# A helical minibinder on a DUF1573 domain

The surface this binder covered was a patch of neighboring strands, edged by loops, on a DUF1573 domain-containing protein from a Bacteroidota bacterium. It mixed small and hydrophobic side chains with positively charged ones. The binder was a helical miniprotein of 67 residues.

Target sequence: MRSVLWWGGLALAWAQGVLQVAPVEHPFGRVRQGTLVKATFTLRNSGTEAVQIQDIKPSCNCSVLSWERRTLLPGDSLKVEATFNTAGKVGRQRKSFAVLSTAQNSPLLFYLVGEVEASTPYGDE

Starting binder sequence: QEFSEEFLEVARFFRKILLEEREVLREGREPTREERERFEFLFEFYRENLNEEEKEFLRRMIEDILQ

Modelled complex:
Amino acid sequence: MRSVLWWGGLALAWAQGVLQVAPVEHPFGRVRQGTLVKATFTLRNSGTEAVQIQDIKPSCNCSVLSWERRTLLPGDSLKVEATFNTAGKVGRQRKSFAVLSTAQNSPLLFYLVGEVEASTPYGDE
Amino acid sequence: QEFSEEFLEVARFFRKILLEEREVLREGREPTREERERFEFLFEFYRENLNEEEKEFLRRMIEDILQ
């Protein structure tokens, strides 16, 4: 009778969409305040079911994302461009983004990491 | 209050994160790195992207789930 429990659980677990992102963290180094930081991330469906990307949300209004709205079949990849506006930011920055999708591991997070230097003549250095 | 479909979709994912946090608390364990990062995303998004009505909606959800 143990094989009956096996059918239900394992069949559902194996028939799932799973997303991976590369890189998980993109280092942008040190930039002066007001710089637009641009980075490309790759999403890949490493699962066995199609994945619909519903949305990709930045943690703050300081970033904009661009990607093609389509279904990712098993093995498909999708490029995501993130632009982070450093105006009004100073110091260490770690900006997060969430991929909202039909994948089992939604939401999936990825990051821009770096440092923003003040642009004022006498301000923070 | 009338909320956009975009906001309601985001709120659904926030609820999922909050339920995960509640389970961490109920188990009395430390959250994993990934759990902490999802929670940090939620709070930064809450602070940076929402109008006052949307903030109040999510604040009530937080209180309701986490007490």
């Amino acid at each position: 009778m143990r094989s009956v429990l096996w059918w239900g659980g394992l069949a559902l677990a194996w028939a799932q969409g799973v997303l991976q992102v590369a890189p998980v963290e993109h280092p942008f180094g040190r930039v002066r305040q007001g710089t637009l930081v641009k980075a490309t991330f790759t999403l890949r469906n490493s699962g066995t079911e199609a994945v619909q990307i519903q949305d990709i949300k930045p943690s703050c209004n300081c970033s904009v994302l661009s990607w093609e709205r389509r279904t990712l079949l098993p093995g498909d990849s999708l490029k995501v461009e993130a632009t982070f506006n450093t105006a009004g930011k100073v110091g260490r920055q770690r900006k997060s983004f969430a991929v909202l999708s039909t994948a089992q591991n939604s939401p999936l997070l990825f990051y821009l990491v770096g440092e923003v230097e003040a642009s004022t003549p006498y301000g923070d250095e | 209050q009338e909320f956009s479909e975009e906001f309601l979709e985001v709120a659904r994912f926030f609820r999922k994160i909050l339920l995960e946090e509640r389970e961490v608390l109920r188990e009395g364990r430390e959250p994993t790195r990934e759990e902490r990062e999802r929670f940090e995303f939620l709070f930064e998004f809450y602070r940076e992207n929402l109008n006052e009505e949307e903030k109040e909606f999510l604040r009530r959800m937080i209180e309701d789930i986490l007490q």

None of these binders was made or assayed, so every structure and every effect on binding is a computed prediction.

The binder's second helix lay across the strands, from the target's Arg94 and Tyr111 to its loop at Ser59 and Cys60. The first helix lay against the target's Gln54, Leu100, Ser106 and Pro107. Each round altered the working design, the best one so far, and was compared with it.

## The central strands

Round 1 tried F41L, and predicted affinity fell sharply. The binder's Phe41 had rested against the target's Lys57, Pro58, Ser59, Ser96, Phe97, Ala98 and Leu109. With leucine, no reliable bound arrangement emerged. Leucine is hydrophobic too, but it probably could not cover this patch as a flat ring did.

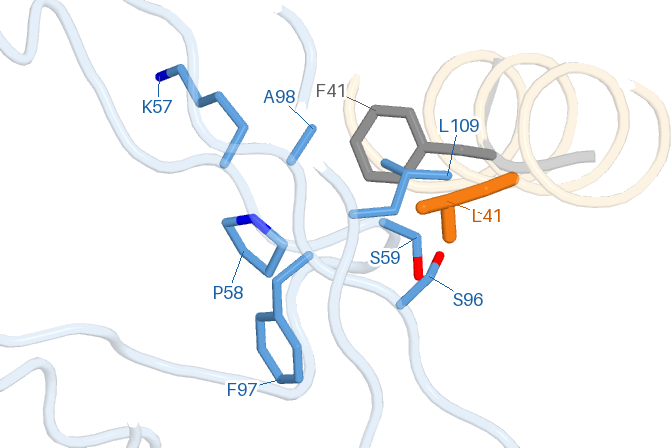
F41L laid onto the earlier pose near target Lys57, Phe97 and Leu109, with the old side chain gray, the new one orange and target residues blue. In every panel, a dashed line is a polar contact in that particular model; only those that persist from model to model count as bonds in the text.

With F41W in round 2, predicted binding was reduced. Tryptophan kept an aromatic ring on the binder, yet its position on the target was uncertain. Aromatic character alone was apparently not enough, and the larger ring may have fitted poorly.

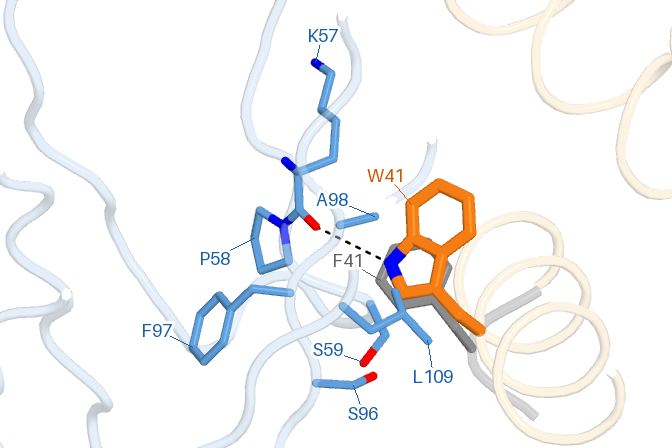
F41W beside target Lys57, Pro58, Phe97 and Leu109.

## The edge beside the Ser59 loop

In round 3, E44Q decreased predicted affinity. The binder's Glu44 had leaned on the target's Ser59 and hydrogen-bonded to it, while the variant gave no trustworthy complex. Glutamine has nearly the same shape, so the lost negative charge may have mattered, with the target's Arg94 and Lys95 nearby.

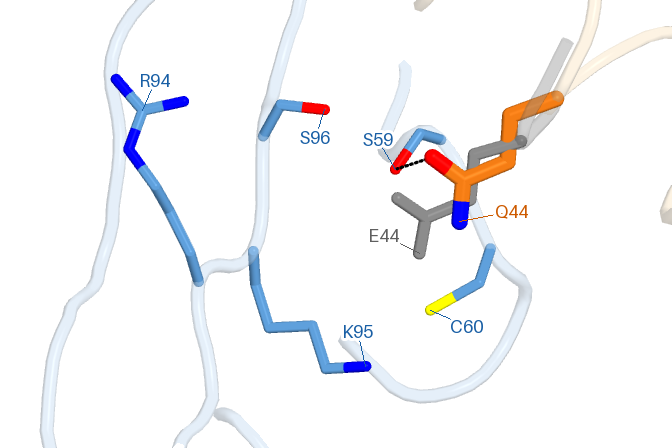
E44Q with target Ser59, Arg94 and Lys95.

Round 4 brought E48L, and predicted affinity fell. The binder's Glu48 had sat against the target's Cys60. A hydrophobic side chain can pack well on cysteine, but this variant could not be placed with confidence.

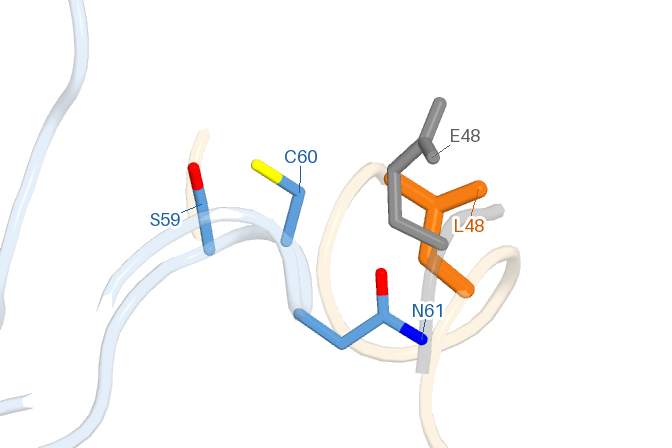
E48L next to target Ser59, Cys60 and Asn61.

Predicted binding was also reduced by E48W in round 5, again with no dependable complex to inspect. Since hydrophobic replacements of different sizes both did worse, this loop edge may have preferred a polar or acidic partner.

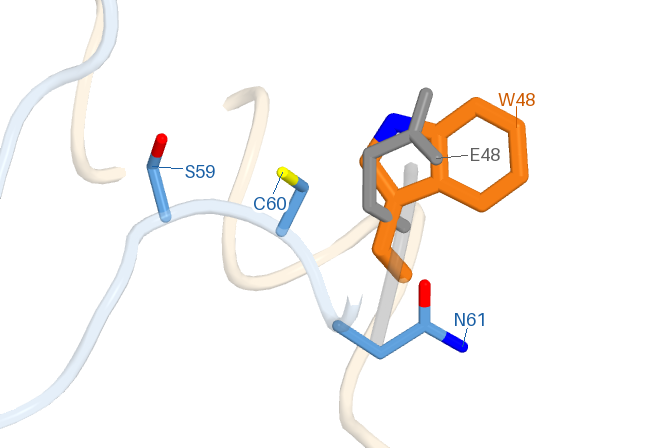
E48W facing target Ser59, Cys60 and Asn61.

## The strands and their borders

Round 6 tested F41V, and predicted affinity decreased greatly. The binding geometry became uncertain. Valine is short and branches close to the backbone, so it probably could not span the target from Lys57 to Leu109 as phenylalanine had.

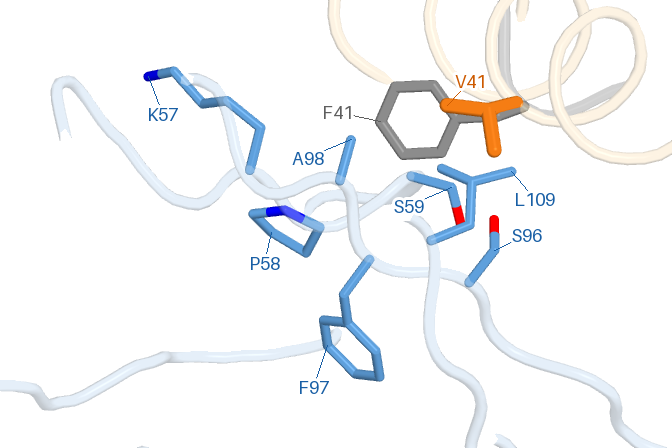
F41V laid onto the earlier pose, with target Lys57, Ala98 and Leu109.

V10A, in round 7, left predicted binding essentially unchanged, and valine stayed. The binder's Val10 only grazed the target's Lys57 and Leu100, and alanine did the same. There was presumably little packing to lose.

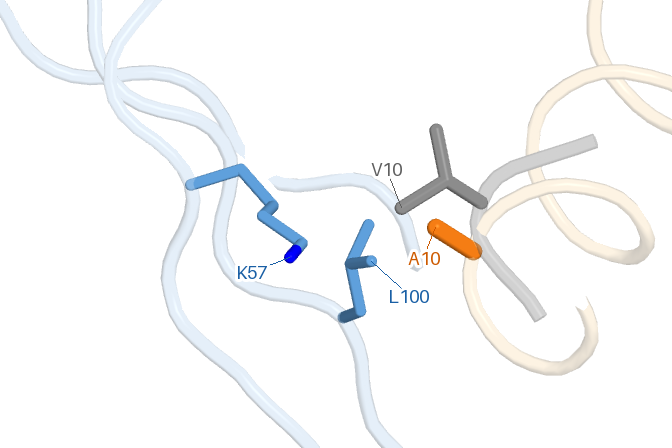
V10A near target Lys57 and Leu100.

Round 8 introduced F41M, and predicted affinity fell steeply, with no well-defined complex. Methionine is long and flexible and can adapt to many hydrophobic sites. This patch seemed to need the particular size and rigid shape of phenylalanine.

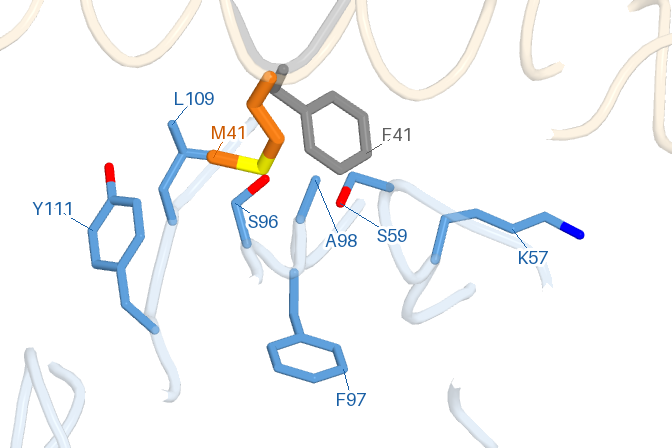
F41M laid onto the earlier pose, with target Ser96, Phe97 and Leu109.

E44R in round 9 reduced predicted binding. The variant's placement was too uncertain to show what replaced the hydrogen bond to the target's Ser59. Arginine and glutamine both removed the binder's negative charge here, which supported a preference for an acid.

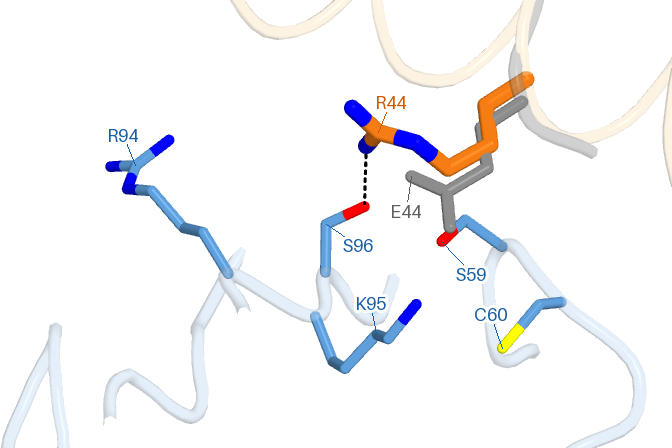
E44R with target Ser59, Arg94 and Lys95.

After R38G in round 10, predicted affinity decreased. The binder's Arg38 had lain against the target's Pro107 and Leu109, a reminder that a charged residue can offer nonpolar surface along its stalk. Glycine removes that surface and also tends to destabilize helices. Without a reliable complex, either explanation remained possible.

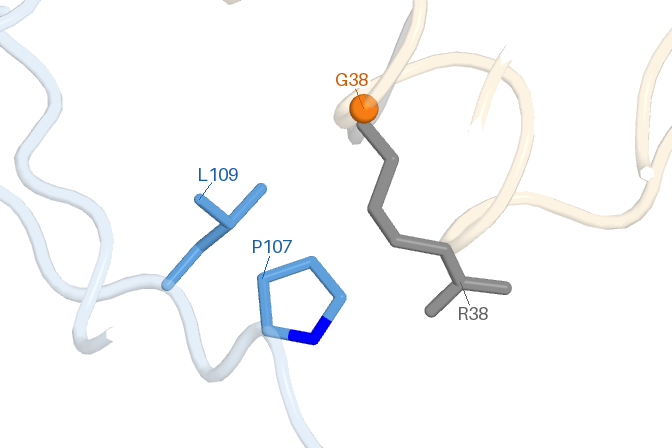
R38G beside target Pro107 and Leu109.

## Arg94, Tyr111 and the neighboring strands

Round 11 made E37N, and predicted binding was about the same, so it was not kept. The binder's Glu37 had formed a salt bridge with the target's Arg94, and had both packed on and hydrogen-bonded to Tyr111. Asparagine retained only the hydrogen bond. However, the binder's Arg33 no longer sat close to Arg94, and relief of that repulsion may have offset the loss.

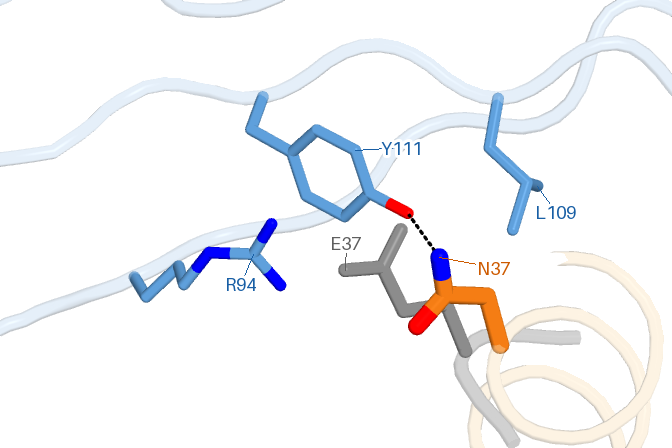
E37N with target Arg94, Leu109 and Tyr111.

With E37D in round 12, predicted affinity rose, and this became the working design. Aspartate preserved the salt bridge to the target's Arg94 and both kinds of contact with Tyr111. Elsewhere, the binder's Glu9 came to rest on the target's Gln54. The shorter acid may have made the same interactions with less flexibility to give up, or let the binder settle differently.

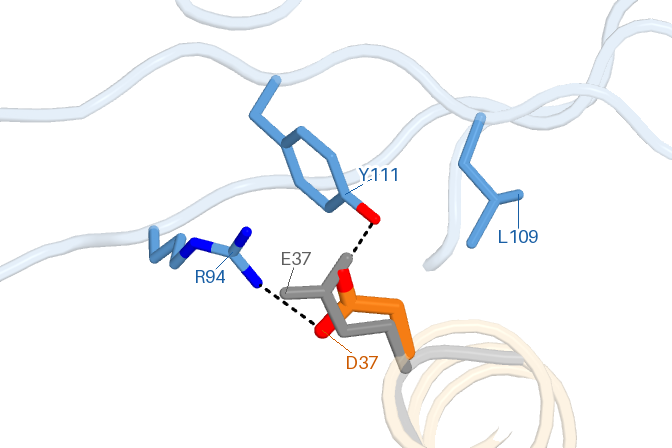
E37D with target Arg94, Leu109 and Tyr111.

Round 13 retried F41W, now alongside Asp37, and predicted binding was greatly reduced. This time the contacts could be read. Tryptophan hydrogen-bonded to the backbone of the target's Lys57 and still touched Ser59, Ser96, Ala98 and Leu109, but no longer packed on Lys57, Pro58 or Phe97. The new bond apparently did not repay the poorer fit.

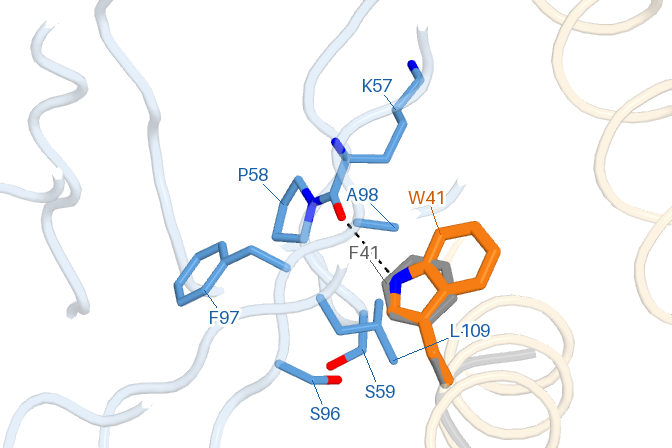
F41W among target Lys57, Pro58, Ser96 and Phe97.

Round 14 combined R38K and F41I, and predicted affinity fell a long way. No credible complex remained to show what became of the packing on the target's Pro107, Leu109 and central strands. The result matched the other replacements of the binder's Phe41, but the two substitutions could not be separated.

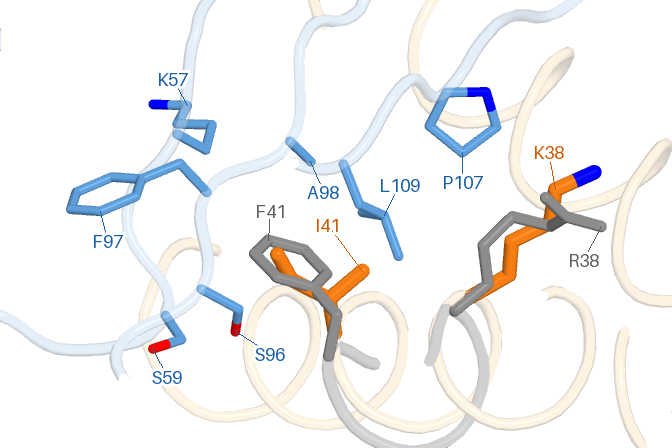
R38K and F41I near target Phe97, Pro107 and Leu109.

In round 15, F13S together with D37E decreased predicted affinity sharply. The binder's Phe13 had covered the target's Gln54 and Leu100, whereas serine merely brushed Leu100 and Pro107. Glu37 kept the salt bridge and hydrogen bond but lost the packing on Tyr111, and the binder's Asn49 lost a contact with the target's Cys60. The drop exceeded the gain of round 12, which D37E simply undid, suggesting that losing the ring also cost something.

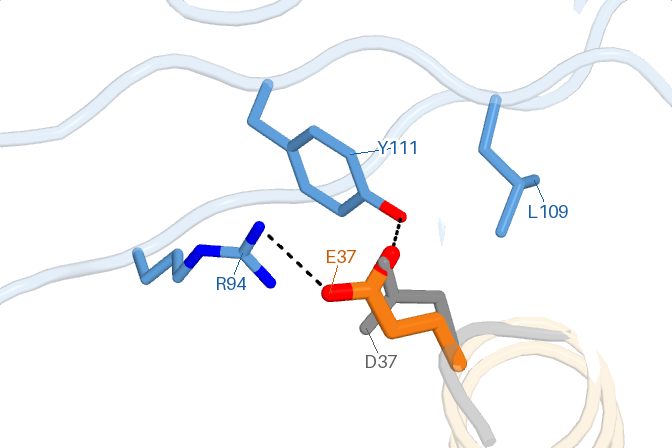
D37E with target Arg94, Leu109 and Tyr111.

## The backbone of the Ser59 loop

N49Q in round 16 improved predicted binding and was carried forward. The binder's Asn49 had hydrogen-bonded to the backbone of the target's Ser59 and touched Cys60. Glutamine instead bonded to the backbone of Pro58 and Cys60, while lying against Ser59, Cys60 and Asn61. Its extra methylene probably brought the amide within better reach of the loop. The binder's Phe13 also gained contact with the target's Ser106.

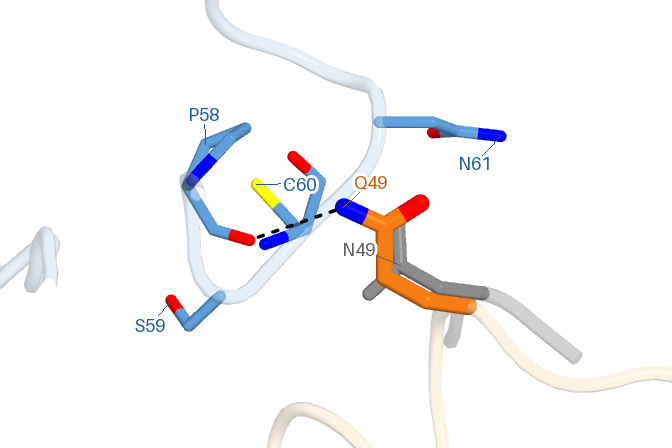
N49Q along target Pro58, Ser59, Cys60 and Asn61.

## The Gln54 and Leu100 patch

Round 17 tried E9I, and predicted affinity increased, so isoleucine joined the working design. The binder's Glu9 had touched only the target's Gln54, while Ile9 reached Leu100 as well. This hydrophobic contact apparently outweighed the loss of a hydrogen bond from the binder's Lys16 to the backbone of the target's Gln104.

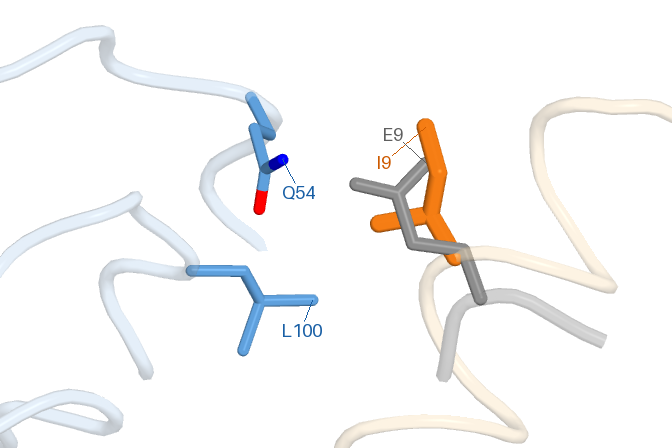
E9I against target Gln54 and Leu100.

## Positions away from the contact surface

F43D in round 18 left predicted binding effectively unchanged and was not adopted. Neither side chain at binder position 43 made lasting contact with the target, which probably explained why so drastic a change in chemistry mattered so little.

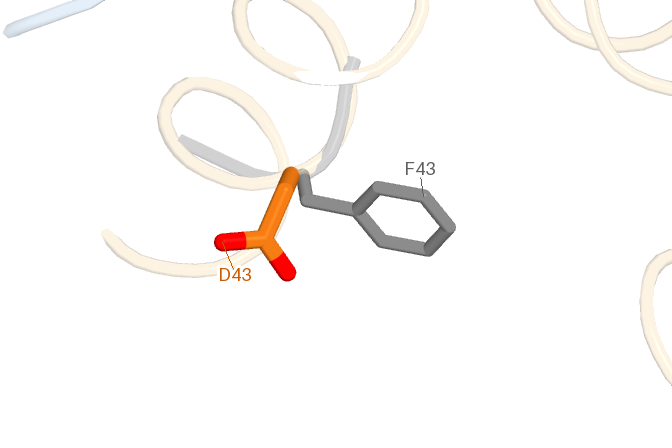
F43D, with no target residue close enough to draw.

Round 19 paired Y46T with L58I, and predicted affinity rose, so both were kept. These positions, in the binder's second and third helices, had no stable target contact before or after. The binder's Lys16 regained its hydrogen bond to the backbone of the target's Gln104, perhaps through a small shift of the helices. Direct contacts did not explain the gain, and neither substitution could be credited alone.

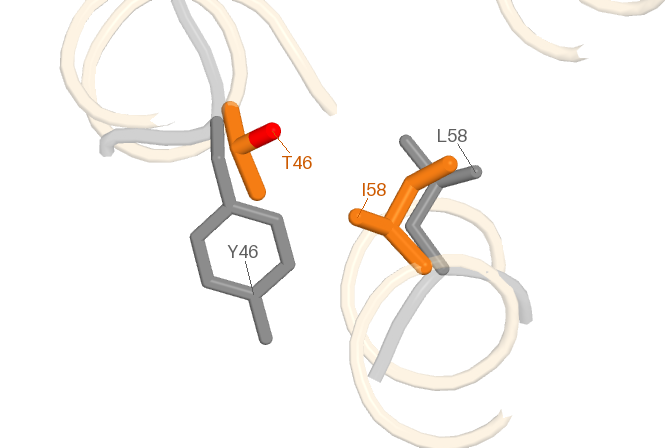
Y46T and L58I, with no target residue close enough to draw.

## What this surface asked of a binder

The best design carried E9I, E37D, Y46T, N49Q and L58I. Its interface was modelled with confidence, and its predicted binding was greatly improved over the start.

Final binder sequence: QEFSEEFLIVARFFRKILLEEREVLREGREPTREERDRFEFLFEFTREQLNEEEKEFIRRMIEDILQ

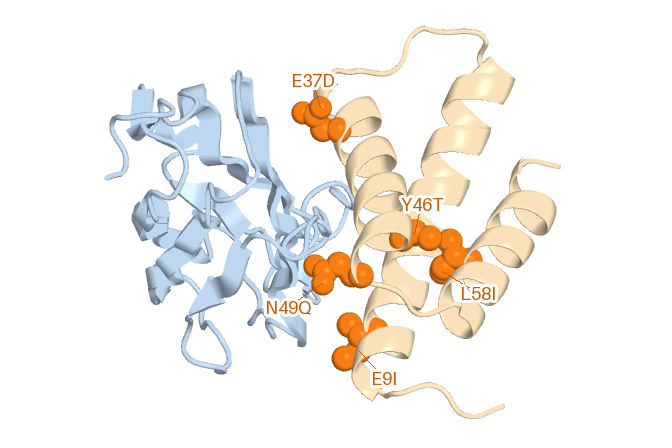
The whole final complex, with the target pale blue, the binder pale orange and the side chains that differ from the start as orange spheres.

The predictions favored phenylalanine at binder position 41, covering the target's central strands. Around it they favored a short acid at 37 for the target's Arg94 and Tyr111, a long side chain such as arginine at 38 over Pro107 and Leu109, and glutamine at 49 for the loop backbone. Glutamate remained the best choice tried at 44 and 48. On the binder's first helix, they favored hydrophobic Ile9 and probably Phe13 over the target's Gln54 and Leu100, with Lys16 bonding to the backbone of Gln104 and Ser106.

The changes to avoid, by the same predictions, were aliphatic or larger side chains at binder position 41, removal of the acid at 44, hydrophobic replacements at 48 and glycine at 38.